# Reviewing a minibinder against a PorT family protein

A tryptophan on a β-strand is the landmark of this site on a PorT family protein from Flavobacteriaceae. The site also holds phenylalanines, isoleucines and loops rich in acidic residues. The binder is a helical miniprotein of 85 residues. None of these binders has been made or assayed, so every structure and binding effect is a prediction.

Target sequence, possibly a single domain: MKYFFIVISTIVLSSSVSAQMTHGFELGANLMSSNFDIDNQEIDTKTAVGPRGGYVGEYNLNESVFLRGAALFMQKGFKFENENWVINSIDVPISIGYSTKISSDKLKWFIDAGASIEFNTKATTRIDDETVELIIGKEEGDIKSTSSGISFGTGLEFASLLKFRANYYTGLTNMINTSGSDNWKNQYIGLSLNFLFRK

Starting binder: SKEKAKRLREAFEEFKKAFEENPSIDYKETALKLLKVLAADPKVSSGKAVFGYNLIKKLLDEKPSEEIIKKAIELIEKLLEKLEQ

The predicted pose of the binder on its target:
Amino acid sequence: MKYFFIVISTIVLSSSVSAQMTHGFELGANLMSSNFDIDNQEIDTKTAVGPRGGYVGEYNLNESVFLRGAALFMQKGFKFENENWVINSIDVPISIGYSTKISSDKLKWFIDAGASIEFNTKATTRIDDETVELIIGKEEGDIKSTSSGISFGTGLEFASLLKFRANYYTGLTNMINTSGSDNWKNQYIGLSLNFLFRK
Amino acid sequence: SKEKAKRLREAFEEFKKAFEENPSIDYKETALKLLKVLAADPKVSSGKAVFGYNLIKKLLDEKPSEEIIKKAIELIEKLLEKLEQ
Repeated sequence: MKYFFIVISTIVLSSSVSAQMTHGFELGANLMSSNFDIDNQEIDTKTAVGPRGGYVGEYNLNESVFLRGAALFMQKGFKFENENWVINSIDVPISIGYSTKISSDKLKWFIDAGASIEFNTKATTRIDDETVELIIGKEEGDIKSTSSGISFGTGLEFASLLKFRANYYTGLTNMINTSGSDNWKNQYIGLSLNFLFRK
Repeated sequence: SKEKAKRLREAFEEFKKAFEENPSIDYKETALKLLKVLAADPKVSSGKAVFGYNLIKKLLDEKPSEEIIKKAIELIEKLLEKLEQ
């Protein structure tokens, strides 16, 4: 027990002393086109737009390889018949990435891939211009309170201060609590700016 | 809430009986009104319930149909059962 804590503490302290750590915040939007099936029928949905944002941390493993972690407010969902179907969540993605210079010391291109666990806080849609809150819970038909997904991202980093990032996200969780055939798997293209603060 | 469920059940059974005795597309507004009240109820609302309302409304608005009203009746009954629990 003692040696396990010593080893873990040493790893954490070594990481926190590293000059390769950056943090910042993210602001952006999701172009949300989740998959939605009711009674074995795929429903023709349209893209909706929702905000995203929060805290981002990055750790350089070397000149080219980095780890990315974030705590983000997210909207996910879709549009059906001009009505938005939206899940609000706090997402905790963890990713590994590769970056390289493309034209100068100030411009880098990157890609990343990772997974997230998400805490779903609210689900809403509309009936005849009235907002309706969908139940988050464990009963049949409820929206699940936790979920997971995977993401692939790419973009540009300018002067180690600003990243423009695009990512494709696909959910691994059916958001509908059901033993039947109804399905709601979140999917979106995200576009975001990451403002980085060194040290 | 028990009082709401009782009133809705009574209205539904009266509507269902009238429709079964003399099916007609004239029951569109009655079916949609009952379904809306149920799908929007906090105890009952779910993705399936709200989607079912929106789909049935779309279909009946485009082309009223006794078959679609029958589907509305089926959904109303399921939602009432959940509300009555």

The starting design has no reliably modelled position on the target. All mutations are in the binder, and each mutant is built on, and compared with, the best design so far.

## 1. p.Val50Ile

Flag on p.Val50Ile: probably no change in predicted affinity. The mutation adds a methylene to a branched hydrophobic side chain in helix 3. Neither version docks convincingly, so there are no contacts to compare, and Val50 stays.

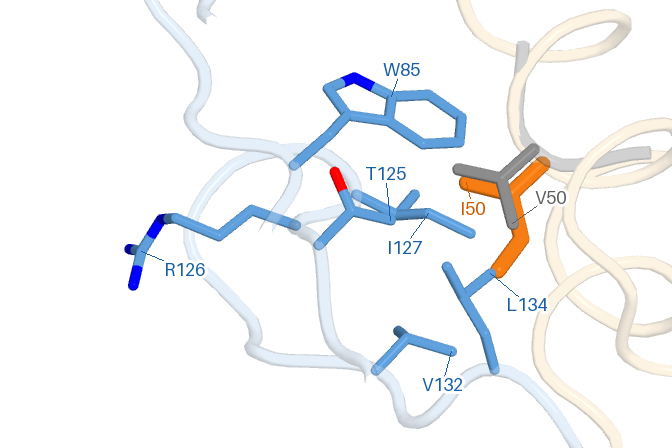
Binder mutation p.Val50Ile near target Trp85, Ile127 and Leu134, with the old side chain gray, the new one orange and target residues blue. In every panel, a dashed line is a polar contact in that particular model; the text goes by what most predictions agree on, which may be fewer bonds.

## 2. p.Ser45Met + p.Phe51Trp

After p.Ser45Met + p.Phe51Trp, the binder is predicted to hold the target more loosely than the starting design does. A small polar loop residue becomes long and hydrophobic, and an aromatic ring in helix 3 grows. The placement remains uncertain, so contacts cannot explain the loss. Both mutations are dropped.

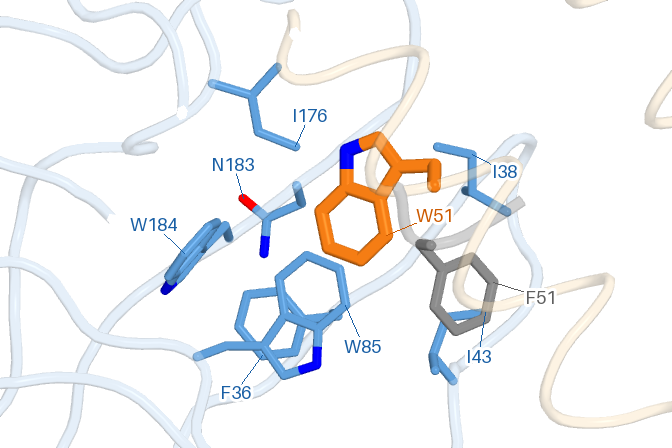
Binder mutation p.Phe51Trp with target Phe36, Ile38, Ile43 and Trp85.

## 3. p.Lys48His

Consider p.Lys48His, which leaves modelled binding about where it was. A long, positively charged side chain in helix 3 gives way to a shorter, mostly neutral ring. With no dependable docking, this says little about the value of the charge. Lys48 stays.

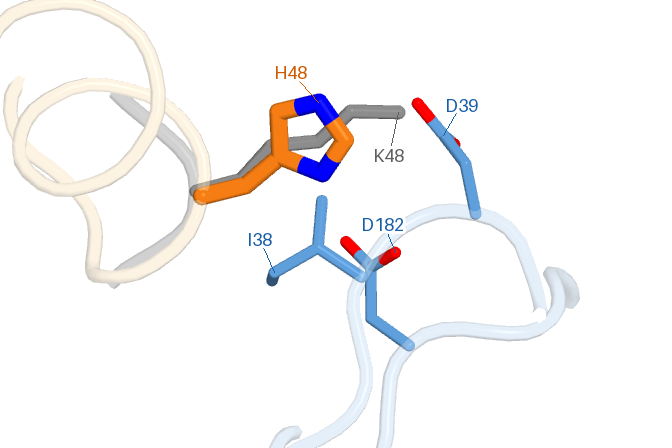
Binder mutation p.Lys48His with target Ile38, Asp39 and Asp182.

## 4. p.Val44Ala + p.Tyr53Met

Flag on p.Val44Ala + p.Tyr53Met: a predicted loss of affinity. The pair trims a loop side chain and removes a ring and its hydroxyl from helix 3. There is no trustworthy interface to show which matters, and neither is kept.

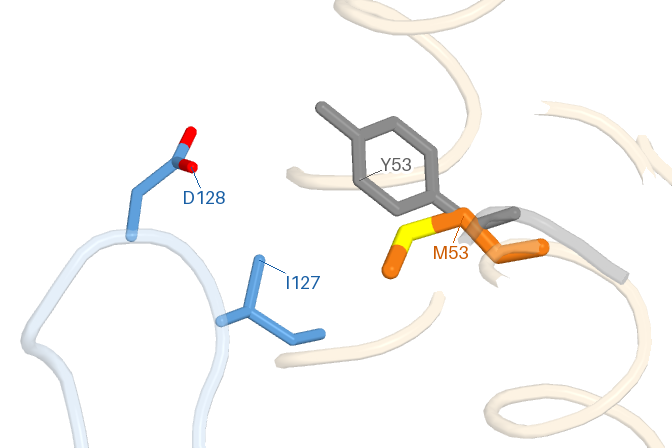
Binder mutation p.Tyr53Met with target Ile127 and Asp128.

## 5. p.Lys48Met + p.Leu55Ile

After p.Lys48Met + p.Leu55Ile, the modelled grip is looser than that of the starting design. Helix 3 loses a positive charge and gains a β-branched residue, which helices generally accommodate less well than leucine. Either could hurt, but the unresolved binding mode leaves the cause open. Both are discarded.

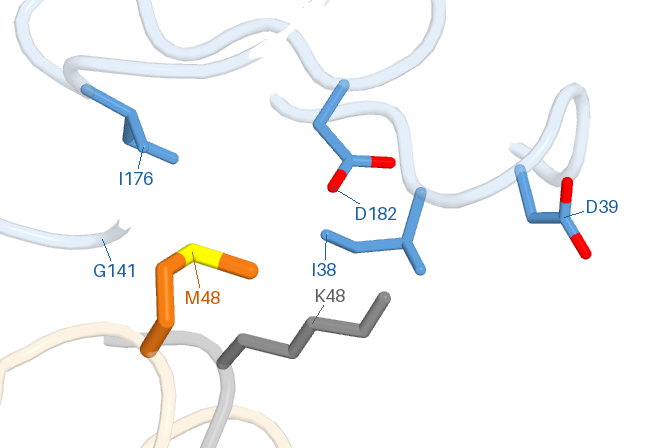
Binder mutation p.Lys48Met with target Ile38, Asp39 and Asp182.

## 6. p.Phe15Leu + p.Gly47Ala

Consider p.Phe15Leu + p.Gly47Ala, which greatly improves predicted binding. The binder now settles into a defined position. Ala47, near the start of helix 3, makes a backbone-to-backbone hydrogen bond with target Gly141 and rests against target Ile143. Leu15, in helix 1, has no consistent contact with the target.

Alanine favors a helix more than glycine does, so it may steady the backbone that meets the target loop while adding a little hydrophobic surface. Leu15 could act through the binder's own fold, however, and this mutant cannot separate the two. Both are carried forward.

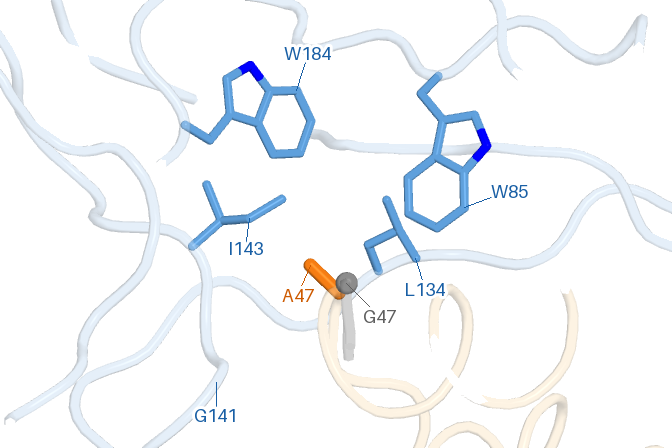
Binder mutation p.Gly47Ala with target Trp85, Gly141, Ile143 and Trp184.

## 7. p.Ala40Ser + p.Leu59Gln

Flag on p.Ala40Ser + p.Leu59Gln: a predicted gain in affinity. Ser40, in helix 2, only grazes target Ile127 and Val132, as the alanine did. Gln59, in helix 3, brushes target Gln41, where the leucine had no lasting contact. Binder Lys48 also gains a backbone hydrogen bond with target Gly141.

Polar side chains may suit these peripheral positions, but such light contacts do little to explain the gain. Both mutations join the best design so far.

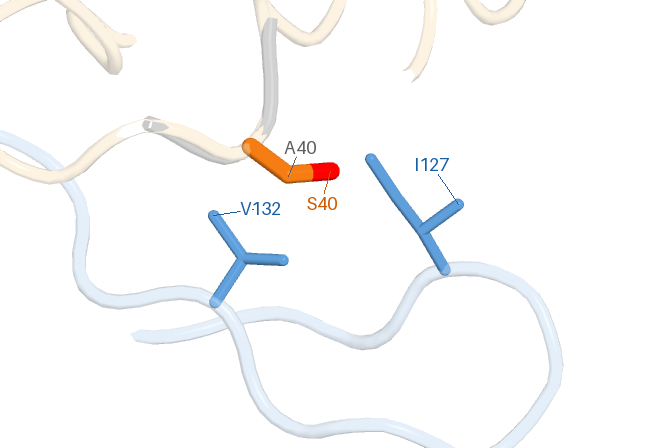
Binder mutation p.Ala40Ser with target Ile127 and Val132.

## 8. p.Lys82Glu

After p.Lys82Glu, the binder is expected to hold on far more loosely than the best design so far. Lys82, in helix 4, forms a salt bridge with target Glu139, whereas the glutamate finds no stable partner. Binder Ser46 and Ala47 lose their contacts with target Gly141, and Ala47 leaves target Ile143 for Phe36.

Binder Val50 now meets target Thr125, and binder Tyr53 hydrogen-bonds to target Asp128, but these do not compensate. The likely reading is that the lysine tethers an acidic loop, which a negative charge would repel. Lys82 stays.

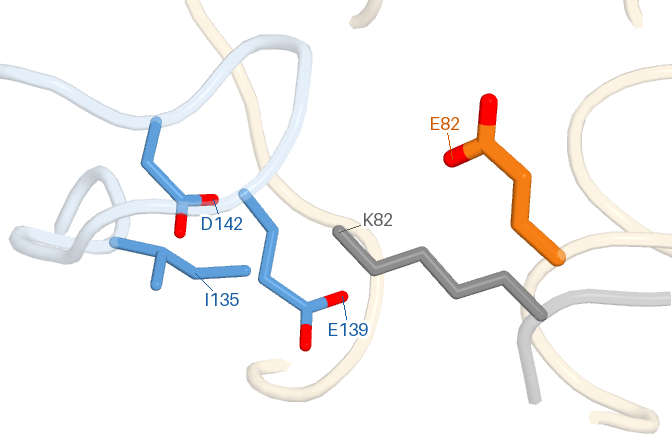
Binder mutation p.Lys82Glu with target Ile135, Glu139 and Asp142.

## 9. p.Ala47Met

Consider p.Ala47Met, which weakens computed binding. The methionine keeps the backbone bond to target Gly141 and the contact with Ile143, and also reaches target Phe36, Ile38, Trp85, Ile176 and Trp184. Its binder neighbors suffer, though: Ser46 comes away from Gly141, and Lys48 loses its backbone bond to it.

The larger side chain seems to fill hydrophobic space at the expense of a close backbone fit. Ala47 is retained.

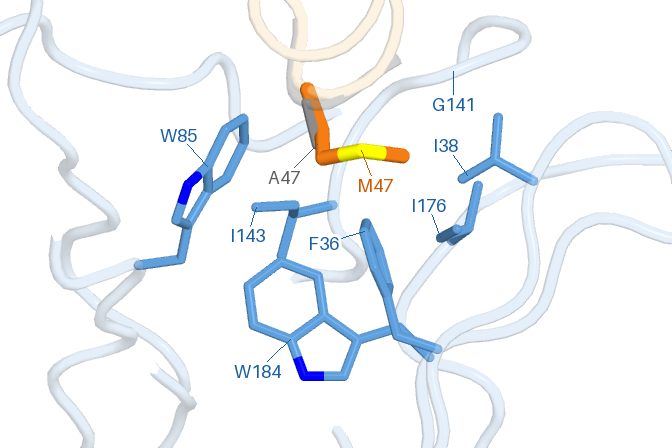
Binder mutation p.Ala47Met with target Phe36, Trp85, Gly141, Ile143 and Trp184.

## 10. p.Lys48Thr + p.Phe51Asp

Flag on p.Lys48Thr + p.Phe51Asp: a large predicted loss of affinity. In the best design so far, Lys48 forms salt bridges with target Asp39 and Asp182 and a backbone bond with Gly141. Phe51, a turn further along helix 3, nestles among target Phe36, Ile38, Ile43, Phe80 and Trp85. The mutant no longer docks reliably.

Threonine cannot form those salt bridges, and aspartate would be costly to bury in a hydrophobic patch. Either could account for the collapse, and both are rejected.

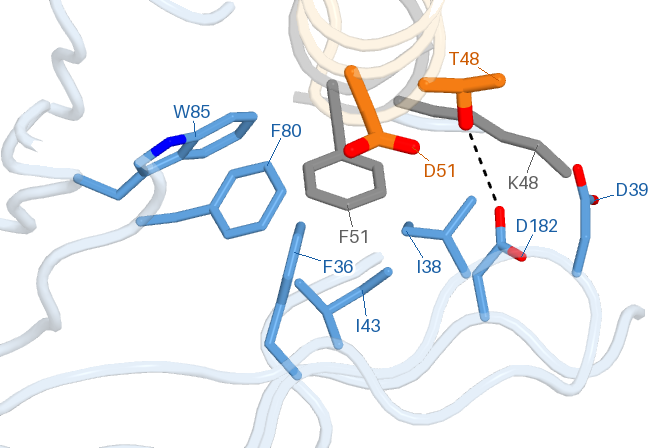
Binder mutations p.Lys48Thr + p.Phe51Asp with target Asp39, Asp182, Phe36, Phe80 and Trp85.

## 11. p.Ala39Asn + p.Pro42Val

After p.Ala39Asn + p.Pro42Val, the predicted hold is weaker than in the best design so far. In helix 2, Ala39 skims target Val132, and the asparagine skims Ile127 as well. In the following loop, Pro42 lightly touches target Ile135, while the valine lies against target Glu133.

The contacts offer no clear cause. Proline's rigidity may help shape the loop, and asparagine is a poorer helix former than alanine. Neither mutation is kept.

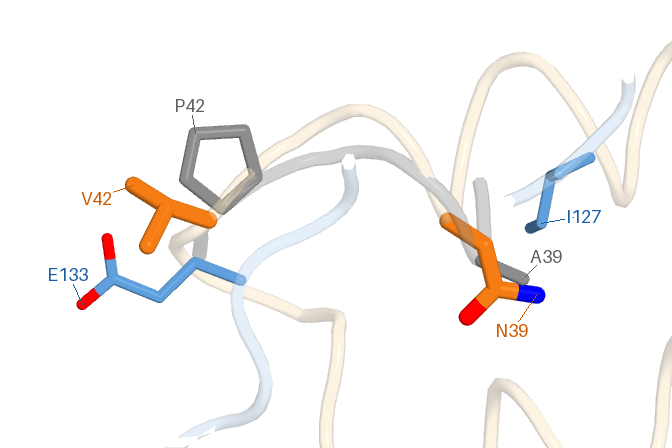
Binder mutations p.Ala39Asn + p.Pro42Val with target Ile127 and Glu133.

## 12. p.Ala18Glu + p.Gly47 restored (p.Ala47Gly)

Consider p.Ala18Glu + p.Ala47Gly, which sharply worsens predicted binding. Position 18, in helix 1, makes no regular target contact in either form. Gly47 loses the alanine's contacts with target Gly141 and Ile143 and merely grazes target Trp85 and Leu134. Binder Ser46 and Lys48 lose contacts with Gly141 too, and binder Asn54 leaves target Phe80.

The Val50 and Tyr53 contacts of mutant 8 reappear, suggesting a similar shift. This supports alanine at 47, although Glu18 might also disturb the fold. Both mutations are dropped.

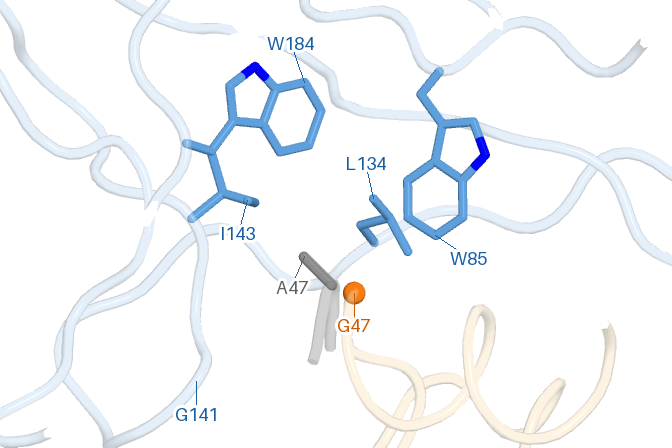
Binder mutation p.Ala47Gly with target Trp85, Leu134, Gly141 and Ile143.

## 13. p.Phe51Met

Flag on p.Phe51Met: a gain in modelled affinity. The methionine preserves the ring's contacts with target Phe36, Ile38, Ile43, Phe80 and Trp85, and adds target Phe78. Binder Leu55 now settles against target Ile43 and Phe80.

A flexible hydrophobic chain probably follows this surface better than a rigid ring, letting the next helical turn engage. That would fit the setbacks with bulky tryptophan and charged aspartate here, though each came with another mutation. Met51 is carried forward.

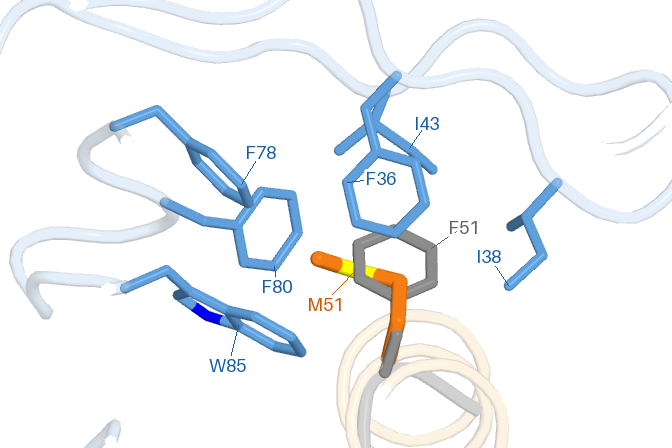
Binder mutation p.Phe51Met with target Phe36, Ile43, Phe78, Phe80 and Trp85.

## 14. p.Ser40Arg + p.Gln59Ala

After p.Ser40Arg + p.Gln59Ala, the binder is predicted to grip less tightly than the best design so far. Arg40 presses against target Ile127 and Val132, which serine only brushed, and forms a salt bridge with target Glu130. Ala59 loses the faint contact with target Gln41.

Elsewhere, binder Lys36 loses its packing against target Asp128. Binder Ala47 gains target Phe36 but gives up its bond to Gly141, which binder Ser46 also leaves. The arginine may nudge the binder out of place, though the loss of Gln59 could contribute. Neither mutation is kept.

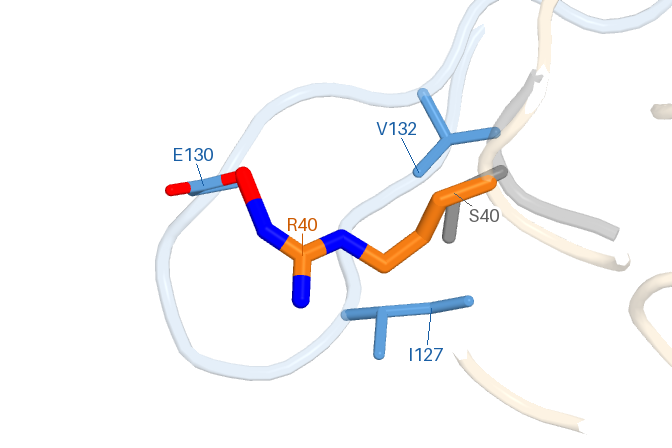
Binder mutation p.Ser40Arg with target Ile127, Glu130 and Val132.

## 15. p.Val50Ala + p.Lys82Met

Consider p.Val50Ala + p.Lys82Met, which greatly weakens expected binding. Val50 sits against target Trp85 and Leu134, while the alanine keeps Trp85 and trades Leu134 for Ile127. Met82 loses the lysine's salt bridges with target Glu139 and Asp142 and finds no replacement.

Binder Ser45 and Ala47 lose their backbone bonds to target Ile135 and Gly141, respectively, and binder Ser46 slips off Gly141. Again Ala47 meets target Phe36 and binder Tyr53 bonds to target Asp128. The resemblance to mutant 8 suggests that losing the positive charge matters even without repulsion, but Ala50 may share the blame. Both are rejected.

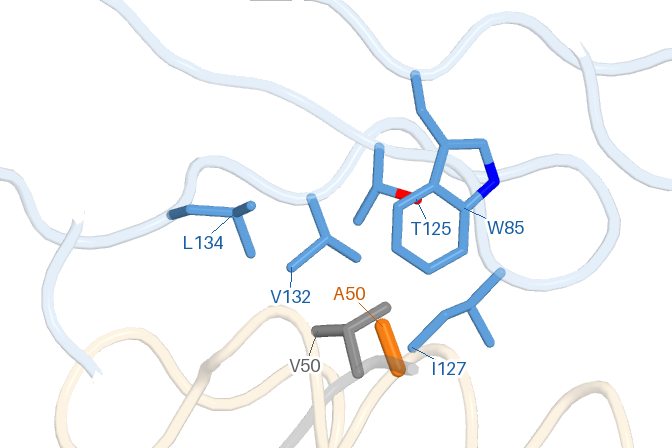
Binder mutation p.Val50Ala with target Trp85, Ile127 and Leu134.

## The resulting design

The best design overall is mutant 13, which carries p.Phe15Leu + p.Ala40Ser + p.Gly47Ala + p.Phe51Met + p.Leu59Gln. It is predicted to bind far better than the starting design, with a confidently modelled interface.

Final binder: SKEKAKRLREAFEELKKAFEENPSIDYKETALKLLKVLASDPKVSSAKAVMGYNLIKKQLDEKPSEEIIKKAIELIEKLLEKLEQ

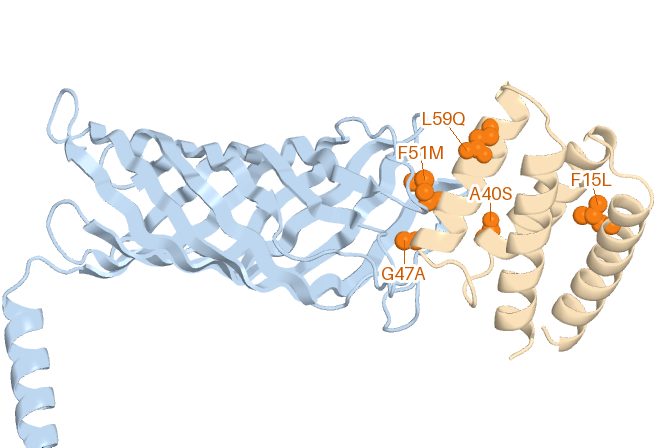
The whole final complex, with the target pale blue, the binder pale orange and the side chains that differ from the start as orange spheres.

## What this target wants

The predictions favor a helix laid across the hydrophobic patch around target Trp85. Binder position 51 does best with flexible methionine, flanked by Val50 on target Trp85 and Leu134 and by Leu55 on target Ile43 and Phe80. Binder Tyr53 and Asn54 extend the contact to target Ile127 and Phe80.

They also favor a close backbone fit, with binder Ser45 bonded to target Ile135 and binder Ala47 and Lys48 to target Gly141. Alanine suits position 47, probably because it is both small and helix-forming.

Positive charges meet the acidic rim. The clearest case is binder Lys82, paired with target Glu139 and Asp142. Binder Lys48 pairs with target Asp39, Glu140 and Asp182, while binder Lys36 and Lys58 reach target Asp128 and Glu81, though none of these lysines was changed alone in a docked design.

The predictions argue against bulk at 47 and an acid at 82. Less certainly, because other mutations came along, they disfavor glycine at 47, aspartate or tryptophan at 51, arginine at 40 and a neutral residue at 82. Above all, they discourage gaining side-chain contacts at the cost of the backbone bonds to target Gly141.